# Substitutions in a minibinder against a gammaproteobacterial peptidoglycan-binding protein

The starting design was a 77-residue helical minibinder that rested its first two helices on the strands of its target, a peptidoglycan-binding protein from Gammaproteobacteria. All structures were computer models, and all effects on binding were predicted from them rather than measured.

Target sequence: MVGRKTREALAQAKQAPLVSEATHADNAFFTDLRGRMPGATDAQVAHTLLAAKAEGINGPQQIQAVTVQDGVAFVAGTTPGFRARVDLEQAPTLQESTRQVDQHNQQREQGLQQQNLQQDPAQGRGGMAP

Starting design: SRLERIMLIALIMFNPGDPDGVGEVFGYLLSASELDAARRAARKVLRAEVPDGARRRRATRVFTRALDRLEAEYARQ

This is the structural model for those sequences.
């Protein structure tokens, strides 16, 4: 069953720009990544961007290295253990990868909101202790 | 060569705090028939690219362990 939050997410995705467009929140990250992958299509770069974000690599300052060999992109983050491996031949369209990036970003935002509620569930009540 | 390029990629991707990244590169790019040549390429690239010392010794251990694990994995197939 499609609920209110699902309808709102779909409407937001229909209005959202592609990651390759300057108005997208991840466009700076996309542009940096494209510069590290000169033979890759925009669809392949967006696919790599999604895989990097899924592994906790959320911007250019968090990339140690990006290399491409035999149709595979390897992304190493500056934080140990944060790595992405991407089969570039399996990249979906730029539109589909953008949709998935937007969904990832929304899920990450929702997770941060839930964490904030758990850390300070009584923000409106002040110093009530457990 | 391609094998030497793969070793350069693994070295670029190498993080001492996350040595498993080397094994990921090798597992995706090397076949079972290439492992003997890959070991020779690894020694050559590490001697050429990493100054003698603790960093080279650590990289050598990490690369060797990754190749040993991959060889064992292929033997189980």
């Amino acid at each position: 069953m499609v609920g209110r939050k699902t309808r709102e997410a779909l409407a937001q995705a229909k209005q959202a720009p592609l990651v390759s467009e300057a108005t997208h929140a991840d466009n700076a990250f996309f542009t940096d990544l494209r510069g590290r992958m000169p033979g890759a299509t925009d669809a392949q770069v967006a696919h790599t961007l999604l895989a990097a974000k899924a592994e906790g690599i959320n911007g250019p300052q968090q990339i140690q290295a990006v290399t491409v060999q035999d149709g595979v992109a390897f992304v190493a983050g500056t934080t140990p253990g944060f790595r992405a491996r991407v089969d570039l031949e399996q990249a979906p369209t730029l539109q589909e990868s953008t949709r998935q990036v937007d969904q990832h970003n929304q899920q990450r935002e929702q997770g941060l909101q839930q964490q904030n509620l758990q850390q300070d569930p009584a923000q409106g009540r002040g110093g009530m202790a457990p | 060569s391609r094998l030497e390029r793969i070793m350069l990629i693994a070295l670029i991707m190498f993080n001492p705090g996350d040595p498993d990244g080397v094994g990921e590169v090798f597992g995706y790019l090397l076949s079972a028939s290439e492992l003997d040549a890959a070991r020779r390429a690894a020694r050559k690239v590490l001697r050429a690219e990493v100054p003698d010392g603790a960093r080279r010794r650590r990289a050598t251990r990490v690369f060797t362990r990754a190749l040993d694990r991959l060889e064992a994995e292929y033997a189980r197939q």

Binder residues Ile9, Ile12, Met13, Val25 and Leu29 formed a nonpolar face over target Thr67, Gln69 and Phe74 through Ala76. Around it, binder Arg2 paired with target Asp70, and binder Arg5 hydrogen-bonded to target Gln69. The binder's Asp18, Glu24 and Tyr28 engaged a basic patch formed by target Arg83 and Arg85. Each new design was built on and compared with the best so far, called the working design.

## Met13Asn + Asp18Met

Binder Met13 had lain against target Phe74, Val75 and Ala76, while binder Asp18 had bonded to target Arg83 and the Gly81 backbone. The binder bearing Met13Asn + Asp18Met was predicted to underperform the starting design by a wide margin. No reliable bound arrangement emerged, possibly because nonpolar packing and a salt bridge were removed together.

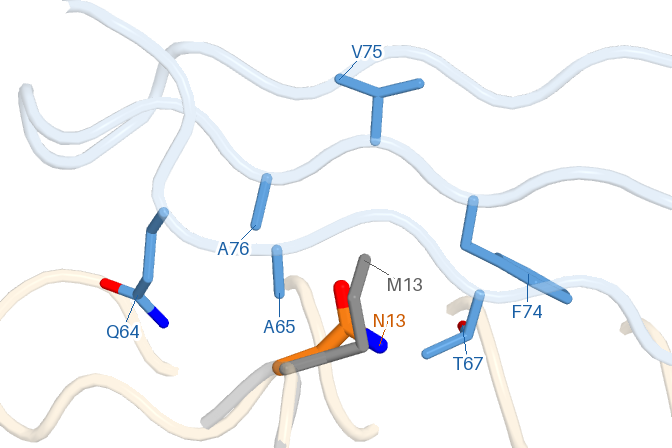
Met13Asn near target Phe74, Val75 and Ala76, with the old side chain gray, the new one orange and target residues blue. In every panel, a dashed line is a polar contact in that particular model; the discussion ignores those that don't recur across predictions.

## Arg2Leu + Met13Phe + Glu24Val

Binder Arg2 had paired with target Asp70, Met13 had covered target Phe74 through Ala76, and Glu24 had paired with target Arg83 and Arg85. Predicted affinity after these substitutions stood far below that of the working design. The binder could not be placed with confidence. Losing charged partners on both helices was a plausible cause, and the phenylalanine could not be judged separately.

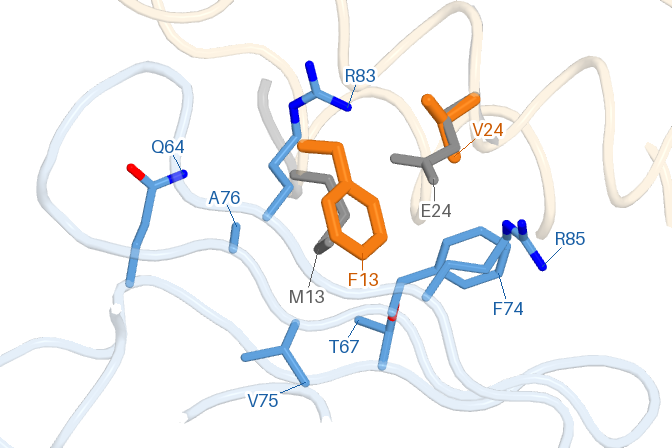
Met13Phe and Glu24Val near target Phe74, Ala76, Arg83 and Arg85.

## Pro16Ile + Asp20Glu

Binder Pro16 had made no lasting target contact, and Asp20 had only grazed target Arg83. The modelled complex with this variant bound more tightly, and it became the working design.

Ile16 packed against target Gln64, while Glu20 remained marginal. Binder Ile12 gained contact with target Ala65 but lost its backbone hydrogen bond to Gln64; binder Met13 and Asp18 lost packing on target Val75 and Pro80, respectively. Added packing at the end of the first helix may have explained the gain, although neither substitution was tested alone.

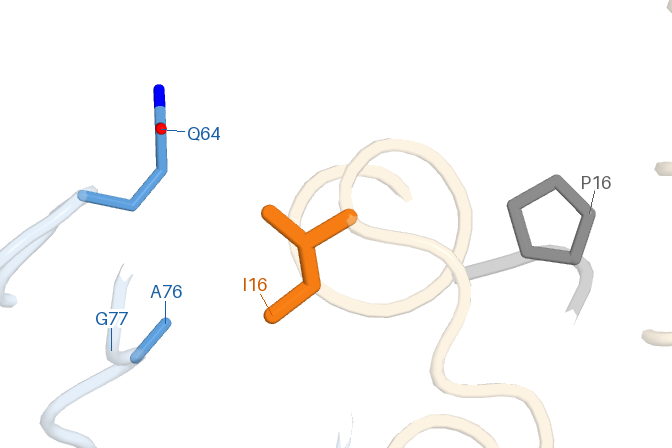
Pro16Ile near target Gln64, Ala76 and Gly77.

## Ile12Leu + Glu20Leu

Binder Ile12 had rested on target Ala65, with Glu20 at the fringe of target Arg83. Computed binding strength seemed lower than for the working design. Both leucines kept the earlier contacts, which therefore did not explain the decline. Altered side-chain shape or less negative charge near the arginine may have contributed.

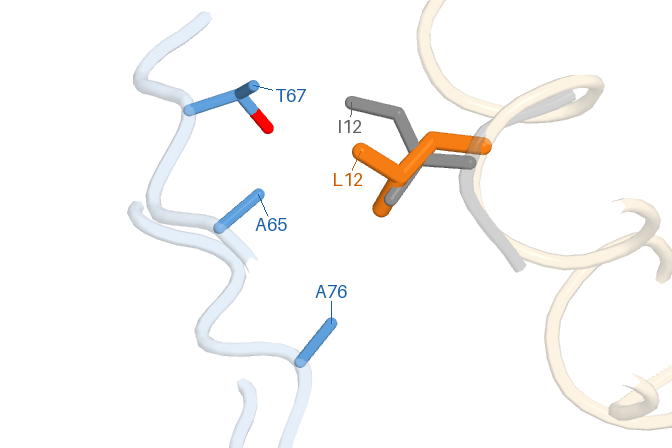
Ile12Leu near target Ala65, Thr67 and Ala76.

## Ile9Glu + Val25Glu + Leu29Thr

Binder Ile9 had contacted target Thr67 and Gln69, Val25 had met target Phe74, and Leu29 had spanned target Gln69 and Phe74. This variant was predicted to bind much less tightly than the working design. It yielded no dependable pose, probably because burying carboxylates in a nonpolar face strips them of water without offering a compensating charge.

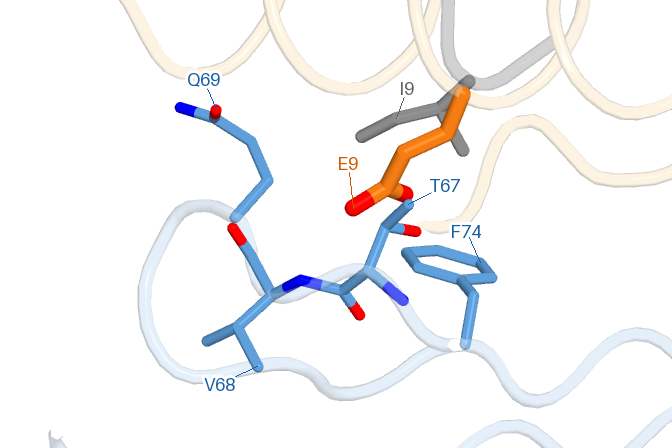
Ile9Glu near target Thr67, Gln69 and Phe74.

## Ile16Met + Asp18Ser + Tyr28Trp

Binder Ile16 had touched target Gln64, Asp18 had held target Gly81 and Arg83, and Tyr28 had leaned on target Val72 and Arg85. With these substitutions, predicted binding suffered severely, and the binder's placement became uncertain. Serine could not reproduce the aspartate's salt bridge, and the larger tryptophan may have fitted poorly.

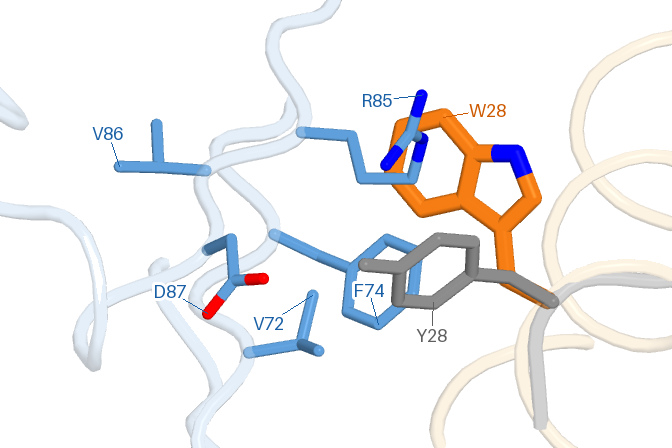
Tyr28Trp near target Val72, Phe74, Arg85 and Asp87.

## Ile12Ser + Met13Phe + Ile16Arg

Along the binder's first helix, Ile12 had met target Ala65, Met13 target Phe74 and Ala76, and Ile16 target Gln64. The binder bearing these substitutions greatly underperformed the working design in the predictions. No convincing complex formed. Exchanging both isoleucines for polar residues likely eroded the helix's nonpolar face, whatever the phenylalanine contributed.

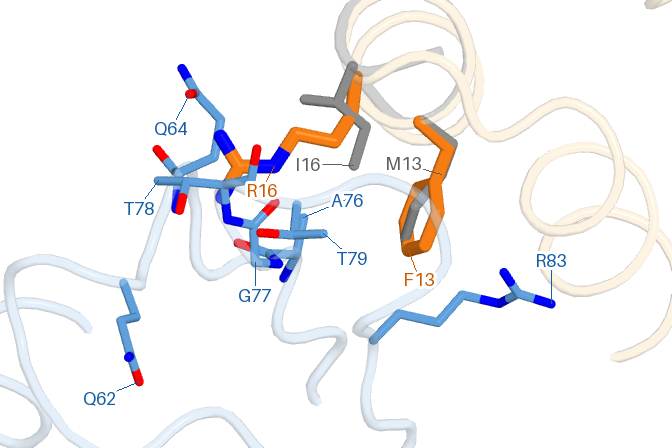
Ile16Arg and Met13Phe near target Gln64, Ala76 and Arg83.

## Gly17Ala + Val25Ser

Gly17, in a binder loop, had brushed target Pro80, and binder Val25 had sat against target Phe74. Expected affinity after the pair stood far below that of the working design, with no trustworthy pose. Serine may have covered the aromatic ring poorly, or alanine may have restricted a loop that relied on glycine's flexibility.

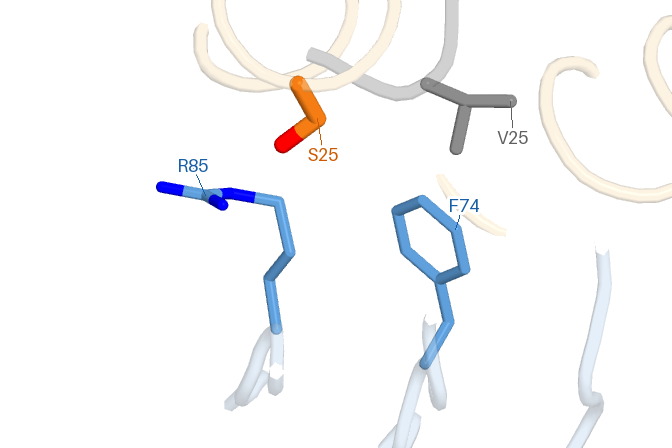
Val25Ser near target Phe74 and Arg85.

## Ile6Leu + Glu20Leu

Binder Ile6 and Glu20 had scarcely reached target Gln69 and Arg83, respectively. The complex with this variant was predicted to be far weaker than with the working design, and its geometry was unresolved. Such slight contacts did not account for the loss, although Glu20Leu had also appeared in an earlier weaker design.

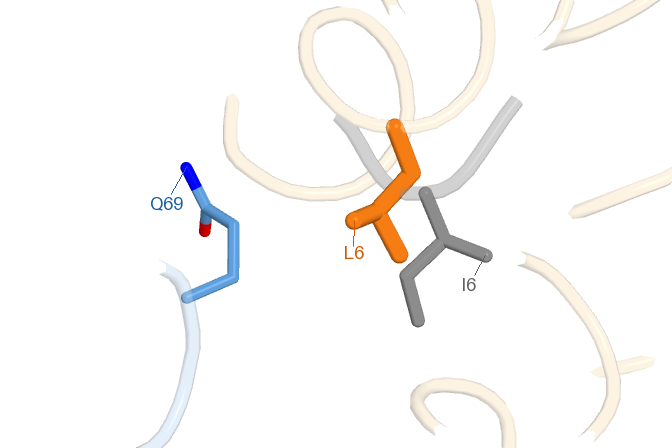
Ile6Leu near target Gln69.

## Ile16Pro + Glu20Asp + Tyr74Lys

Binder Ile16 had packed against target Gln64, and Glu20 had skirted target Arg83; the binder's own Tyr74, on its fourth helix, had no regular target contact. Modelled binding strength seemed lower than for the working design. Pro16 lost the contact with target Gln64, although binder Asn15 and Asp18 gained packing on target Pro80 and Gly81, respectively. This reversal was consistent with a useful role for Ile16 but did not isolate it.

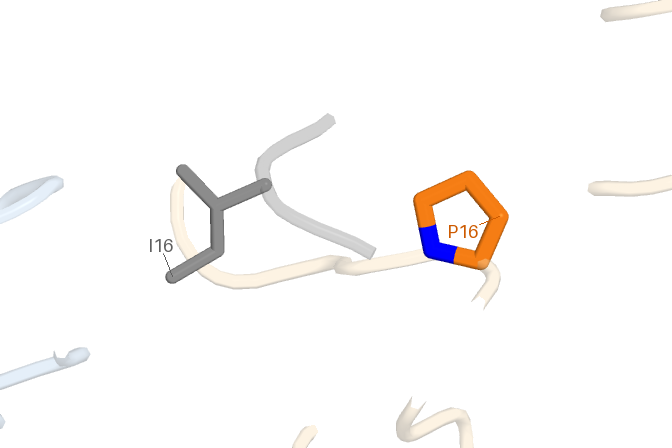
Ile16Pro, with no target residue near enough to be drawn.

## Arg5Ile + Ile9Val + Glu20Asp

Binder Arg5 had hydrogen-bonded to target Gln69, Ile9 had covered target Thr67 and Gln69, and Glu20 had lightly touched target Arg83. This variant was computed to bind much less tightly than the working design and had no well-defined position on the target. Removing the hydrogen bond while shortening a neighboring side chain may have loosened the hold on Gln69.

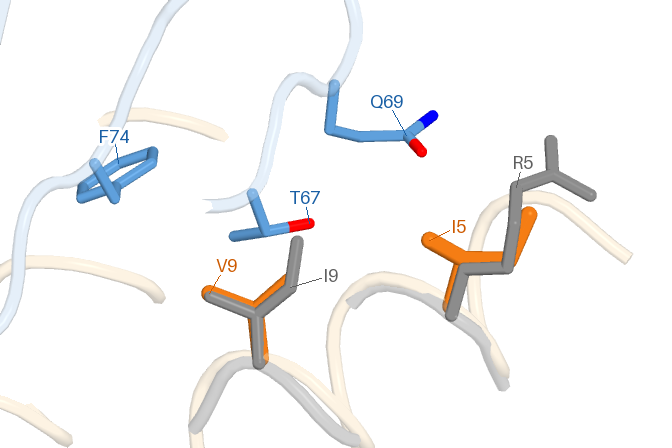
Ile9Val and Arg5Ile near target Thr67, Gln69 and Phe74.

## Glu20Arg + Val25Ala

Binder Glu20 had lain just within reach of target Arg83, and Val25 had abutted target Phe74. With this pair, predicted binding suffered greatly, and no reliable pose remained. Alanine may have been too small to cover the ring, and the new arginine may have been repelled by the target's basic patch.

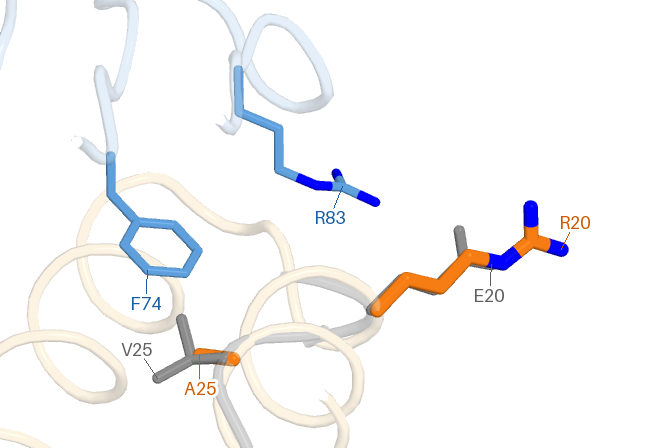
Val25Ala and Glu20Arg near target Phe74 and Arg83.

## Met13Phe + Glu24Asp + Tyr28Arg

Binder Met13 had contacted target Phe74 and Ala76, Glu24 had paired with target Arg83 and Arg85, and Tyr28 had rested on target Val72 and Arg85. The binder bearing these substitutions was predicted to outperform the working design by a wide margin, and all three were carried forward.

Phe13 kept the methionine's partners and also reached target Arg83. Asp24 retained the salt bridge to target Arg83 and now met Arg85 through a backbone hydrogen bond. Arg28 lay along target Val72, Phe74 and Arg85 and formed a salt bridge with target Asp87, which may have offset the nearby like charge of Arg85.

Broader packing and the new charge pair probably contributed, but the gain belonged to the combination. Met13Phe had also appeared in two much weaker designs, suggesting that any benefit from it depended on the surrounding interface.

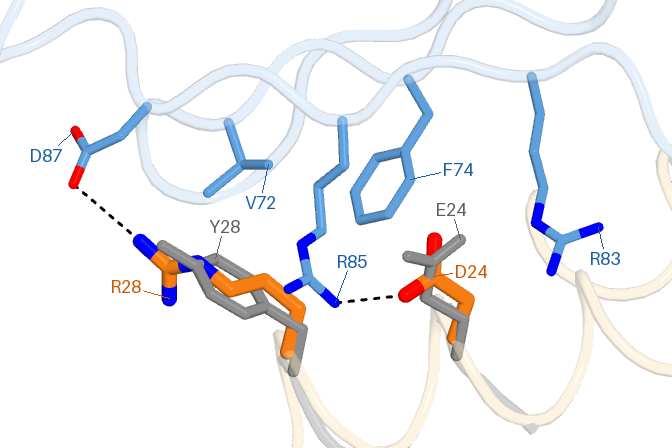
Tyr28Arg and Glu24Asp near target Val72, Phe74, Arg83, Arg85 and Asp87.

## Ala37Ser + Glu49Arg + Ala66Ile

Ala37, Glu49 and Ala66, on the binder's third and fourth helices, had made no persistent target contact. Predicted affinity after their substitution stood far below that of the working design. The new residues also stayed off the target, but binder Asp24 lost its backbone hydrogen bond to target Arg85, and binder Leu29 lost contact with target Val72. Direct contacts offered no explanation; a shift in the binder's helix packing was possible.

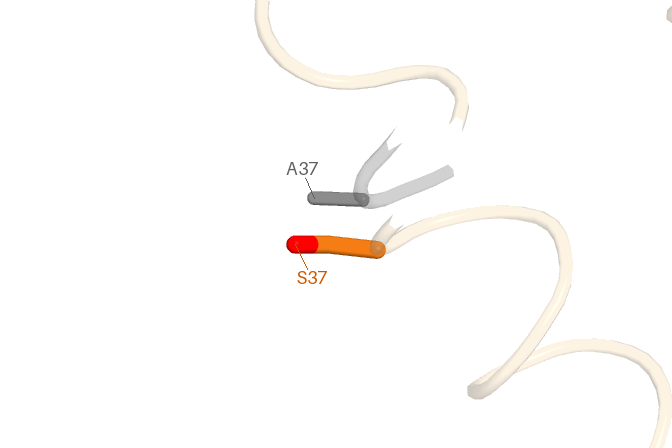
Ala37Ser, with no target residue near enough to be drawn.

## Phe13Tyr + Asp18Ala

Binder Phe13 had nestled against target Phe74, Ala76 and Arg83, while Asp18 had bonded to target Gly81 and Arg83. The modelled complex with this variant bound far less tightly than with the working design and lacked a credible pose. Alanine could make neither of the aspartate's polar interactions, and tyrosine's hydroxyl may have been costly to bury.

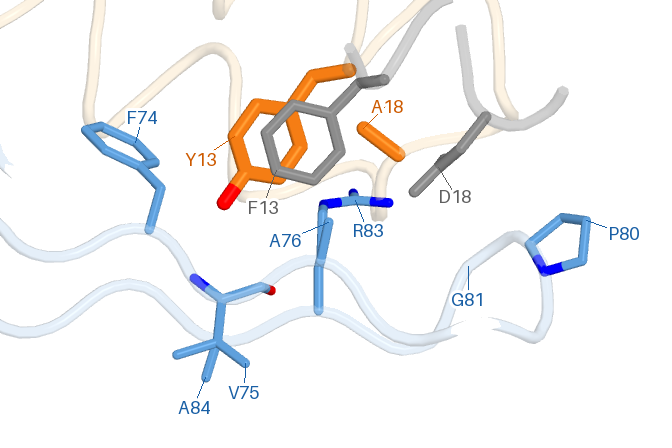
Phe13Tyr and Asp18Ala near target Phe74, Ala76, Gly81 and Arg83.

## Phe13Ser + Gly21Asp + Asp24Glu

Binder Phe13 had covered target Phe74, Ala76 and Arg83, Gly21 had grazed target Arg83, and Asp24 had engaged target Arg83 and Arg85. Predicted binding strength seemed far lower than for the working design, and the binder could not be positioned reliably. Serine likely left a gap where the ring had been, while the side chain added at binder position 21 may have crowded the interface.

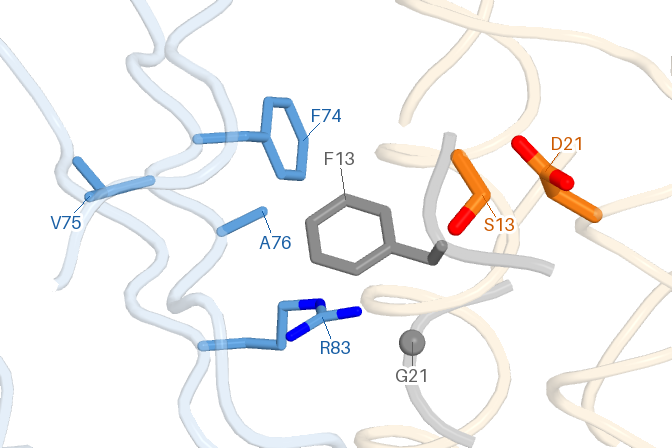
Phe13Ser and Gly21Asp near target Phe74, Ala76 and Arg83.

## Arg5Glu + Ile12Leu + Asp24Glu

Binder Arg5 had hydrogen-bonded to target Gln69, Ile12 had touched target Ala65, and Asp24 had bonded to target Arg83 and Arg85. This variant was expected to bind much less tightly than the working design.

Glu5 hardly reached target Gln69, while Leu12 still met Ala65. Glu24 kept the backbone hydrogen bond, but its salt bridge went to target Arg85 instead of Arg83, and binder Ile9 lost contact with target Phe74. A looser first helix and the altered charge pairing may both have mattered.

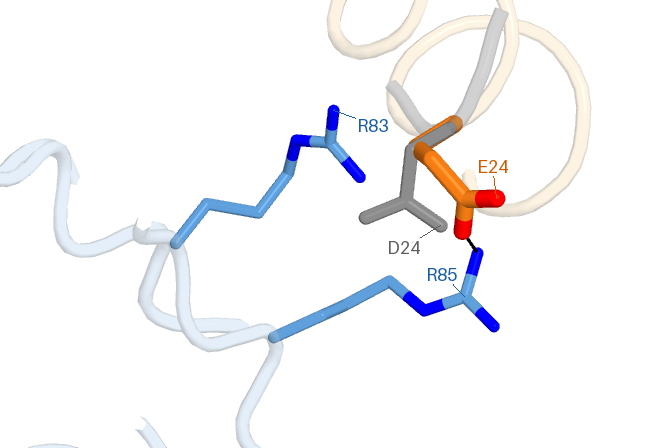
Asp24Glu near target Arg83 and Arg85.

## The final design and the target's preferences

The best design carried Met13Phe + Pro16Ile + Asp20Glu + Glu24Asp + Tyr28Arg. It was predicted to bind far better than the starting design, through a confidently modelled interface.

Final design: SRLERIMLIALIFFNIGDPEGVGDVFGRLLSASELDAARRAARKVLRAEVPDGARRRRATRVFTRALDRLEAEYARQ

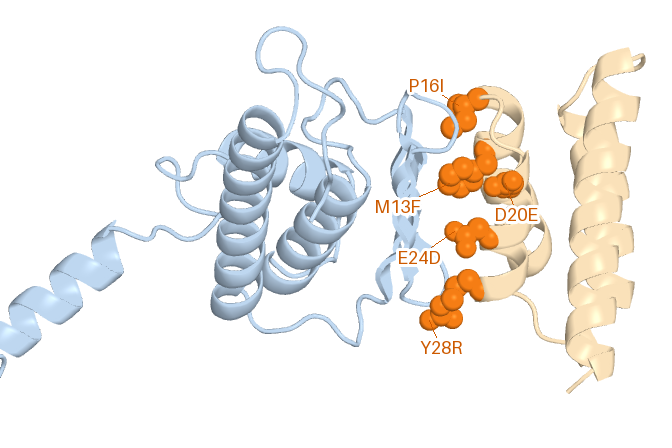
The final complex, with the target pale blue, the binder pale orange and side chains that differ from the start as orange spheres.

The predictions favored a continuous nonpolar face over the target's strands. Binder Ile9, Phe13, Val25 and Leu29 surrounded target Phe74, and binder Ile12 and Ile16 extended the packing to target Ala65 and Gln64. Around this face they favored complementary polar groups: aspartates at binder positions 18 and 24 for target Arg83, arginine at 28 for target Asp87, and arginines at 2 and 5 for target Asp70 and Gln69.

The predictions disfavored designs that put small or polar side chains in the nonpolar face, replaced binder Asp18 or Arg5, or removed the acid at binder position 20. Conservative exchanges and substitutions away from the interface were not reliably harmless either. Because every design changed several residues, these preferences were better supported as a pattern than at any single position.